# Side-chain replacements in an antibody Fv against a catechol 2,3-dioxygenase-like enzyme

The target was a catechol 2,3-dioxygenase-like lactoylglutathione lyase family enzyme from Chitinibacteraceae.

Target sequence: MTWTFDHVSLNASGQQEIARFFGDVLGWQPGYRPDFGFDGQWLYNGEQAAVHLLARPGTTPHVTFAHLAFRTDEAAEAVIERVRDSGYRWQAGRHPDKPAAQIFVELPGGVVLELEAPLTTPTGSPNEPTK

Starting Fv, with heavy (HC) and light (LC) chains each numbered sequentially: VH: QVQLVQSGAEVKKPGASVKVSCKASGYTSTDYYMHWVRQAPGQGLEWMGTIYPYDGKTNYAQKFQGRVSMTRDTSTSTVYMELSSLRYEDTAVYYCARREGPRGVPPTPSSNQLMEYWGQGTLVTVSS VL: QSVLTQPASVSGSPGQSITISCTGTSSDIGKYGYVSWYQQHPGKAPKLMIYEDFFQASGVSSRFSGSKSGNTASLTISGLQAEDEADYYCFSLLSKSSGVFGGGTKLTVL

Predicted starting complex, target first:
């Protein structure tokens, strides 16, 4: 099984000032972001959305760590089975733009991982017809 | 595993108010919405609203606007639903329900809509 | 007044398959979220069966499956058993924070 590091997520209030820092210092600009139903920004290093800002209320700049994210080509159903067997708290949901699951797992001490894996079938995604 | 324990059955007169509690035990997080759902005898499920324990923000079904109030006490992991100006048709079993999962996950619509764990229900009878 | 329409009742014989529909009044059912399905036996709290249109909840038999096409979600129960006789409700969001149940479907196993 091959896993690739995908991004770091950060909780941010006053996020325009925070995004400006990434733009000014690293050259990472906001770009395309799927509609997850909450506010945020994806900050791009070239074609990679390396940092995801998750909007928090407030105008005062404040940043905390949210989660690390990895992706795989392994079927989401198999990943979910192993995550379930781990006994850690977890949840899954569908990616808004593609036939993939986003799986969040809380490790001891509170660090959260996001695991992205394709939904391969027989259960469809929003973009695939139901059999 | 989360368990939701609700306060006991109540009998009220028309025009009164009732306040039902729902206490969570086991692993609990303030990052998941608590739903309130009622069911009149022989009728279907009716969604009443939600409270987000993290900040106490509420959303009520249009039908209950002005009569329902939901509050929480994070120190005791308890949420409350108060229904005022009671009518005979408010006789129902009232349930609290929620999902539970990792802390710090953003409150997306998909993560908030699930009613995975349910309280045992509280019968409220409105009679004269 | 639900915006999710379910048939009032369906029936089937043991061993058969049945499908319960849940149709939105708009072009996109669950437009701010996905559909979930709940089973309720008399006198008991509802039980989550299917979430996010097709994921089975923990401990739910593979005989229960969900699907969605257009503005109609479906719950399919294969290999009907007597204990499947219950009321079934779909649920979906009307907005980012407001939801609605379908009217419910009574399943009778003959």
């Amino acid at each position: 099984m091959t896993w690739t590091f995908d991004h770091v997520s950060l909780n941010a209030s006053g996020q325009q000032e925070i995004a400006r820092f990434f733009g000014d210092v690293l050259g990472w600009q906001p770009g395309y972001r799927p509609d997850f139903g909450f506010d945020g920004q994806w900050l791009y290093n070239g074609e990679q959305a390396a940092v995801h800002l998750l909007a928090r209320p407030g105008t005062t700049p404040h940043v905390t760590f949210a989660h690390l994210a990895f992706r795989t080509d392994e079927a989401a159903e198999a990943v979910i089975e192993r995550v379930r067997d781990s006994g850690y708290r977890w949840q899954a949901g569908r990616h808004p733009d593609k036939p993939a699951a986003q799986i969040f797992v809380e490790l001891p001490g509170g660090v959260v991982l996001e695991l992205e894996a394709p939904l391969t079938t027989p259960t469809g995604s929003p973009n695939e017809p139901t059999k | 595993q989360v368990q939701l324990v609700q306060s006991g059955a109540e009998v009220k007169k028309p025009g009164a108010s009732v306040k039902v509690s729902c206490k969570a035990s086991g692993y609990t997080s303030t990052d998941y919405y608590m739903h309130w759902v009622r069911q009149a005898p022989g009728q279907g499920l009716e969604w009443m609203g939600t409270i987000y324990p993290y900040d106490g923000k509420t959303n009520y079904a249009q039908k209950f606007q002005g009569r329902v109030s939901m509050t929480r006490d994070t120190s005791t992991s308890t949420v409350y639903m108060e229904l005022s100006s009671l009518r005979y048709e408010d006789t129902a079993v009232y349930y609290c329900a929620r999902r539970e999962g990792p802390r710090g996950v953003p409150p997306t619509p998909s993560s908030n809509q699930l009613m995975e764990y349910w309280g045992q229900g509280t019968l409220v009878t409105v009679s004269s | 007044q639900s915006v999710l329409t379910q048939p009032a009742s369906v029936s089937g014989s043991p061993g058969q398959s049945i499908t319960i529909s849940c149709t939105g009044t708009s072009s996109d059912i669950g437009k701010y979220g996905y559909v979930s399905w709940y089973q309720q036996h008399p006198g008991k709290a509802p039980k989550l069966m299917i979430y996010e249109d097709f994921f089975q909840a923990s401990g739910v038999s593979s005989r229960f499956s969900g699907s969605k096409s257009g503005n109609t979600a479906s719950l399919t129960i294969s290999g009907l058993q007597a204990e499947d006789e219950a009321d079934y409700y779909c649920f979906s969001l009307l907005s980012k924070s407001s939801g609605v149940f379908g009217g419910g479907t009574k399943l009778t196993v003959l």

All structures and binding effects described here were computed, and would need testing at the bench.

## 1. HC S29F/P106L

The first candidate ranked level with the starting design, which remained the lead. In CDR-H3, L106 preserved the proline's packing against target F38 and L54 and also reached R56, while CDR-H1 position 29 had no stable contact before or after. The pose shifted, and an HC E100 salt bridge replaced HC Y27 packing at target R89.

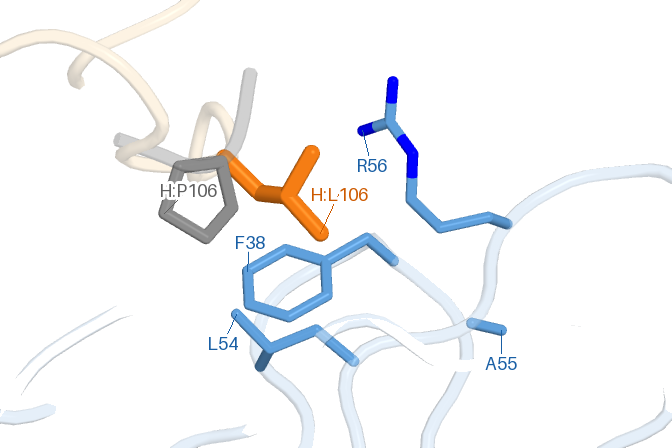
HC P106L near target F38, L54 and R56, with the old side chain gray, the new one orange and target residues blue. Dashes in these pictures mark polar contacts in a single prediction; only those that persist from model to model count as bonds in the text.

## 2. LC Y34W

This CDR-L1 replacement was predicted to be tolerated, but was not retained. Tryptophan lay against target R94 as tyrosine had, suggesting that either ring suited the arginine. Elsewhere, HC R103 stopped packing against target E106.

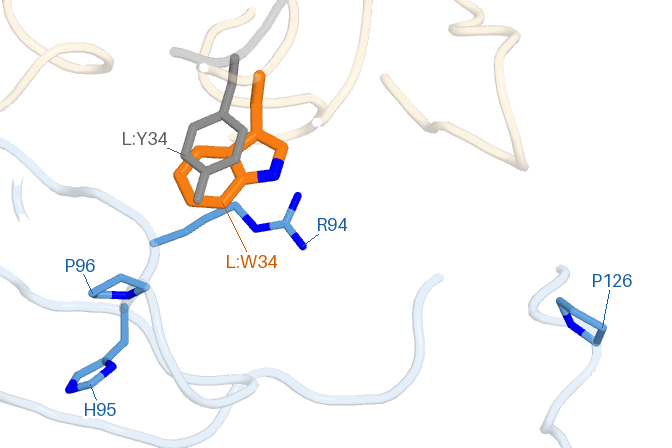
LC Y34W beside target R94, H95, P96 and P126.

## 3. HC S29Y

HC S29Y gave a predicted gain and became the current lead. Neither serine nor tyrosine touched the target consistently, and HC R103 lost its packing on target E106, so the contacts did not explain the improvement.

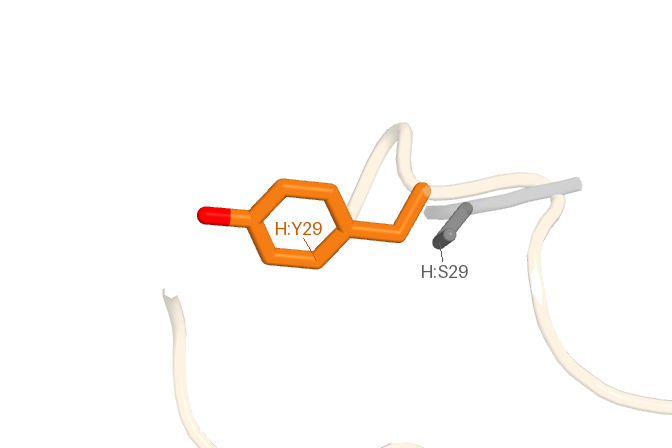
HC S29Y, with the old binder superimposed on the new pose and no target residue close enough to draw.

## 4. LC K31L

Computed binding went down sharply with LC K31L, which was discarded. The CDR-L1 lysine had only grazed target N127, yet the leucine variant could not be placed reliably on the target. So marginal a contact offered little explanation.

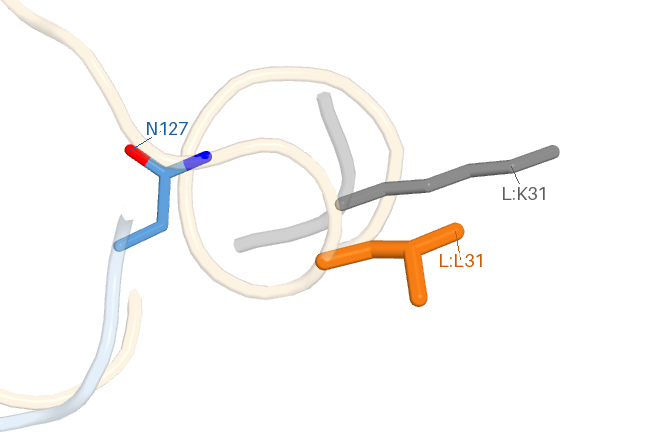
LC K31L near target N127, with the variant superimposed on the earlier pose.

## 5. LC I29L

Computed binding held steady with LC I29L, and the lead was unchanged. The CDR-L1 isoleucine had brushed target N127, whereas leucine made no lasting contact, so that touch appeared dispensable.

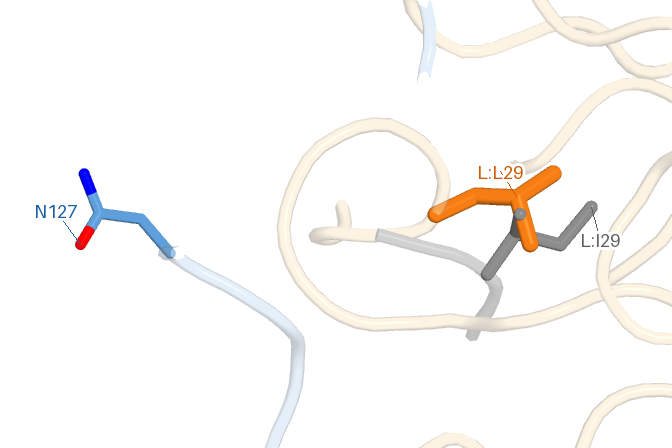
LC I29L near target N127.

## 6. LC Y51F

This framework replacement brought a predicted loss and was dropped. Phenylalanine still packed against target A92, but lacked the hydroxyl for tyrosine's hydrogen bond to the A92 backbone, the likeliest cause. LC F55 also lost contact with target A101, and LC K68 approached the similarly charged target R94. New bonds from LC E52 to R94 and from the HC R103 backbone to target E106 evidently did not compensate.

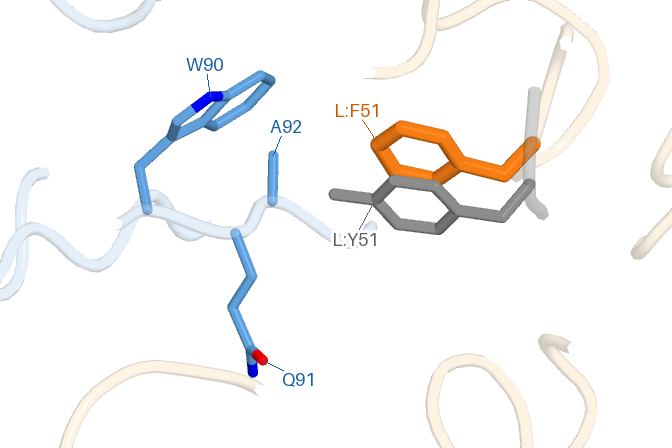
LC Y51F beside target W90, Q91 and A92.

## 7. LC K31A/Y34F

The pair ranked worse than the current lead and was set aside. LC A31 gave up the lysine's faint contact with target N127, while LC F34 stayed against target R94 but no longer reached P126. Either change could have been responsible, since neither was tested alone.

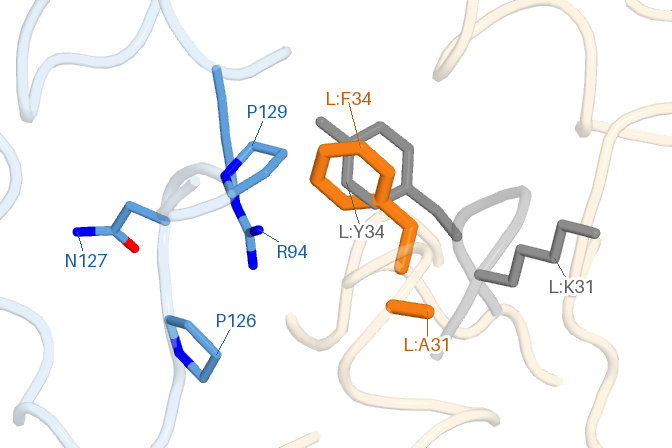
LC K31A/Y34F near target R94, P126, N127 and P129.

## 8. HC P107V/LC F55Q

This combination was predicted to be severely damaging and was rejected. No reliable binding pose emerged. HC P107 had scarcely met target F38, whereas LC F55, in CDR-L2, had nestled among target I80, A92, G93, R94 and A101. A polar amide would plausibly suit that largely nonpolar patch poorly, although removing the proline could also have loosened CDR-H3.

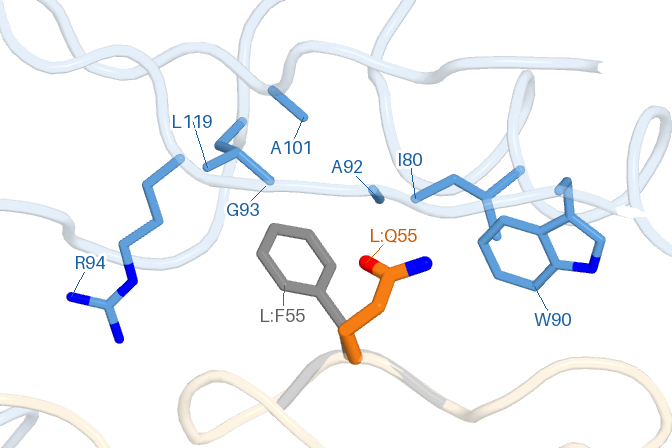
LC F55Q among target I80, A92, G93, R94 and A101, with the variant superimposed on the earlier pose.

## 9. HC P102N/LC Q56R

A large predicted gain made this candidate the current lead. In CDR-H3, P102 had packed against target Q91, F104, E106 and V112. Asparagine instead hydrogen-bonded to E106 and the G110 backbone, supplying polar partners that the proline ring could not. In CDR-L2, Q56R exchanged a hydrogen bond to target R84 for a potentially repulsive pairing of positive charges.

The pose also moved: HC D31 reached target P57, HC Y54 bonded to the target G58 backbone, HC E100 approached target E106, and HC R99 lost its bond to target Q91. The asparagine's chemistry looked more favorable than the arginine's, but their contributions were not separated.

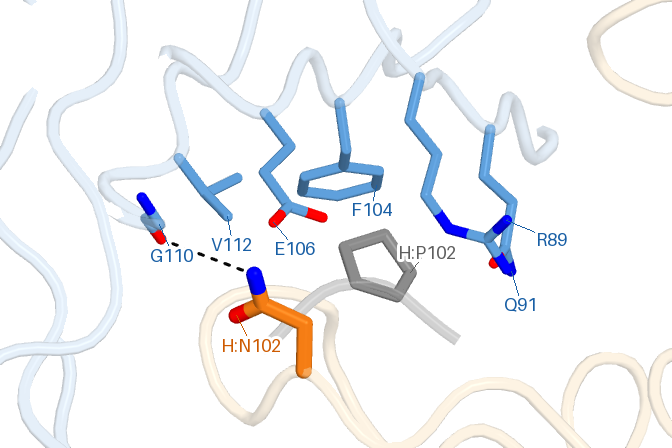
HC P102N among target Q91, F104, E106, G110 and V112.

## 10. HC E100W

HC E100W was predicted to be advantageous and was carried forward. The CDR-H3 glutamate had rested against target R89, with its negative charge close to that of target E106. Tryptophan spread across R89, W90, Q91 and E106, and HC L114 gained contact with Q91. Broader packing and relief of charge repulsion probably both helped.

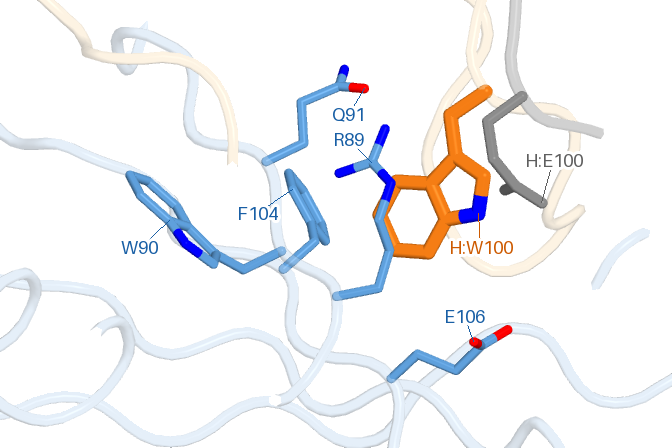
HC E100W beside target R89, W90, Q91 and E106.

## 11. HC Y32G

Removing this CDR-H1 ring left computed binding essentially unchanged, and the lead stood. In the current pose, tyrosine only skimmed target R56 and glycine made no stable contact, so there was apparently little to lose.

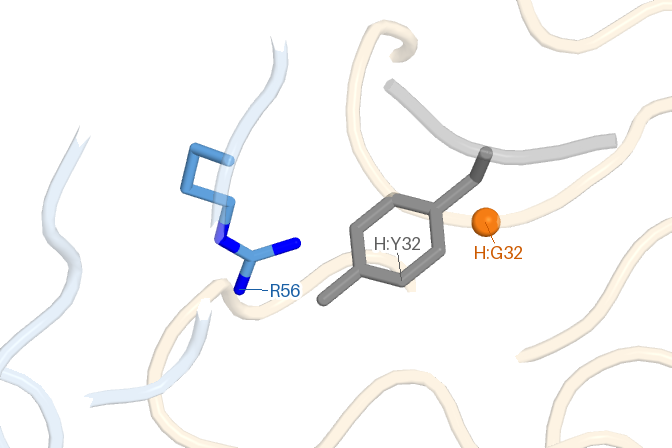
HC Y32G near target R56.

## 12. HC T108S

The serine variant ranked alongside the current lead and was not adopted. Both CDR-H3 residues packed against target F38, suggesting that threonine's methyl group was unnecessary. A new hydrogen bond from HC Y27 to target E106 brought no net predicted benefit.

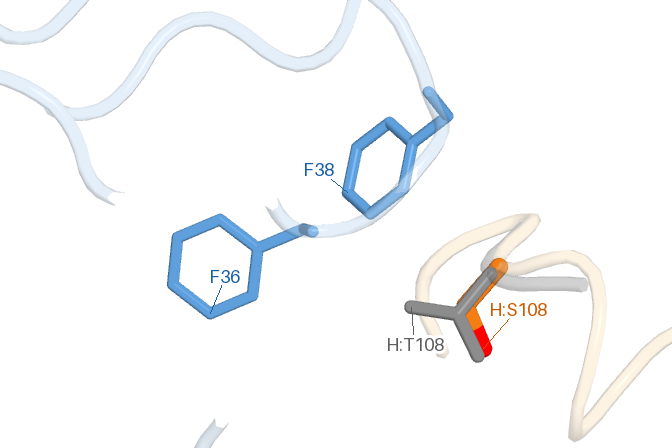
HC T108S beside target F36 and F38.

## 13. HC N102L

A large predicted loss followed HC N102L, so asparagine was kept. Leucine packed widely, against target R89, W90, Q91, F104, V105 and E106, and its backbone bonded to Q91. However, the hydrogen bonds to E106 and G110 disappeared, and HC W100 lost contact with R89, W90 and E106. Leucine seemingly sacrificed specific polar interactions while competing for the tryptophan's surface.

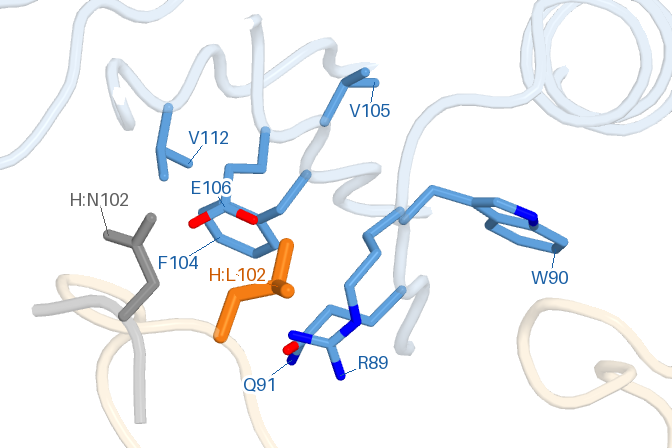
HC N102L among target R89, W90, Q91, F104, V105 and E106.

## 14. LC R56K

Lysine was predicted to be tolerated, without displacing the lead. It made only glancing contact with target R84 and W90, where arginine had held its charge close to R84. Arginine itself therefore seemed inessential, although both residues were positively charged.

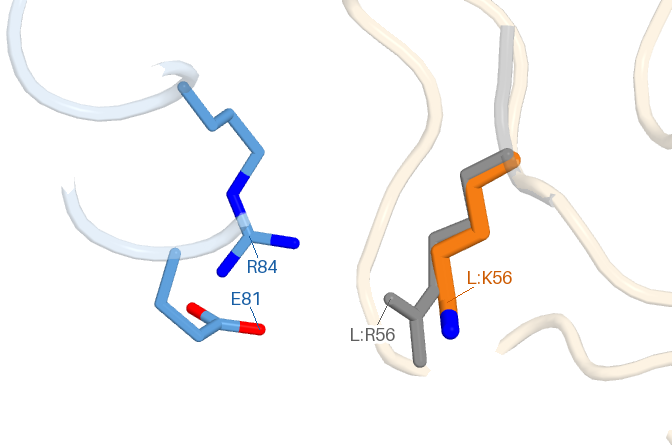
LC R56K near target E81 and R84.

## The resulting design and the target's preferences

Candidate 10 was the best overall, carrying HC S29Y/E100W/P102N and LC Q56R. It ranked far better than the starting design, and its interface was predicted with confidence.

Final sequence: VH: QVQLVQSGAEVKKPGASVKVSCKASGYTYTDYYMHWVRQAPGQGLEWMGTIYPYDGKTNYAQKFQGRVSMTRDTSTSTVYMELSSLRYEDTAVYYCARRWGNRGVPPTPSSNQLMEYWGQGTLVTVSS VL: QSVLTQPASVSGSPGQSITISCTGTSSDIGKYGYVSWYQQHPGKAPKLMIYEDFFRASGVSSRFSGSKSGNTASLTISGLQAEDEADYYCFSLLSKSSGVFGGGTKLTVL

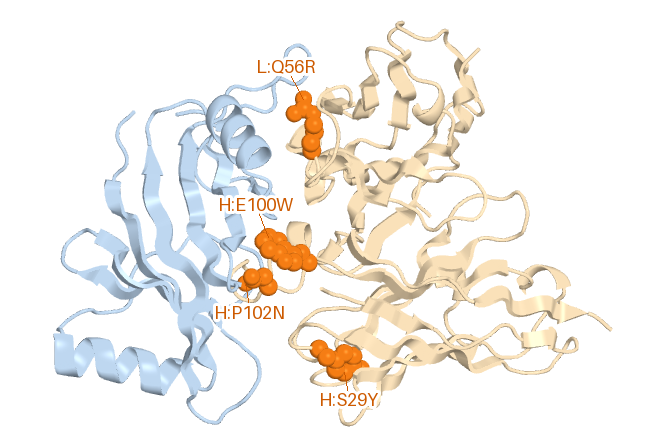
The final complex, with the target pale blue, the binder pale orange and side chains that differ from the start as orange spheres.

The predictions favored an interface carried by CDR-H3 and the region around CDR-L2. In CDR-H3, they preferred a broad aromatic side chain at HC 100, covering target R89 to Q91, and a small polar amide at HC 102, bonding to target E106 and G110. Nonpolar HC V105 and P106 covered target F104, with P106 also meeting F38 and L54, while HC E116 paired with target R89.

On the light chain, the predictions favored tyrosine at LC 51 for its bond to the target A92 backbone. Less directly, they supported keeping phenylalanine at LC 55, against target I80 and A101, and an aromatic ring at LC 34, against target R94, which also formed a salt bridge with LC D53. HC Y29 and LC K31 appeared worth preserving despite having little or no target contact.

The changes to avoid, by these predictions, were an acidic residue at HC 100, leucine at HC 102 or LC 31, removal of the LC Y51 hydroxyl, and the combinations LC K31A/Y34F and HC P107V/LC F55Q.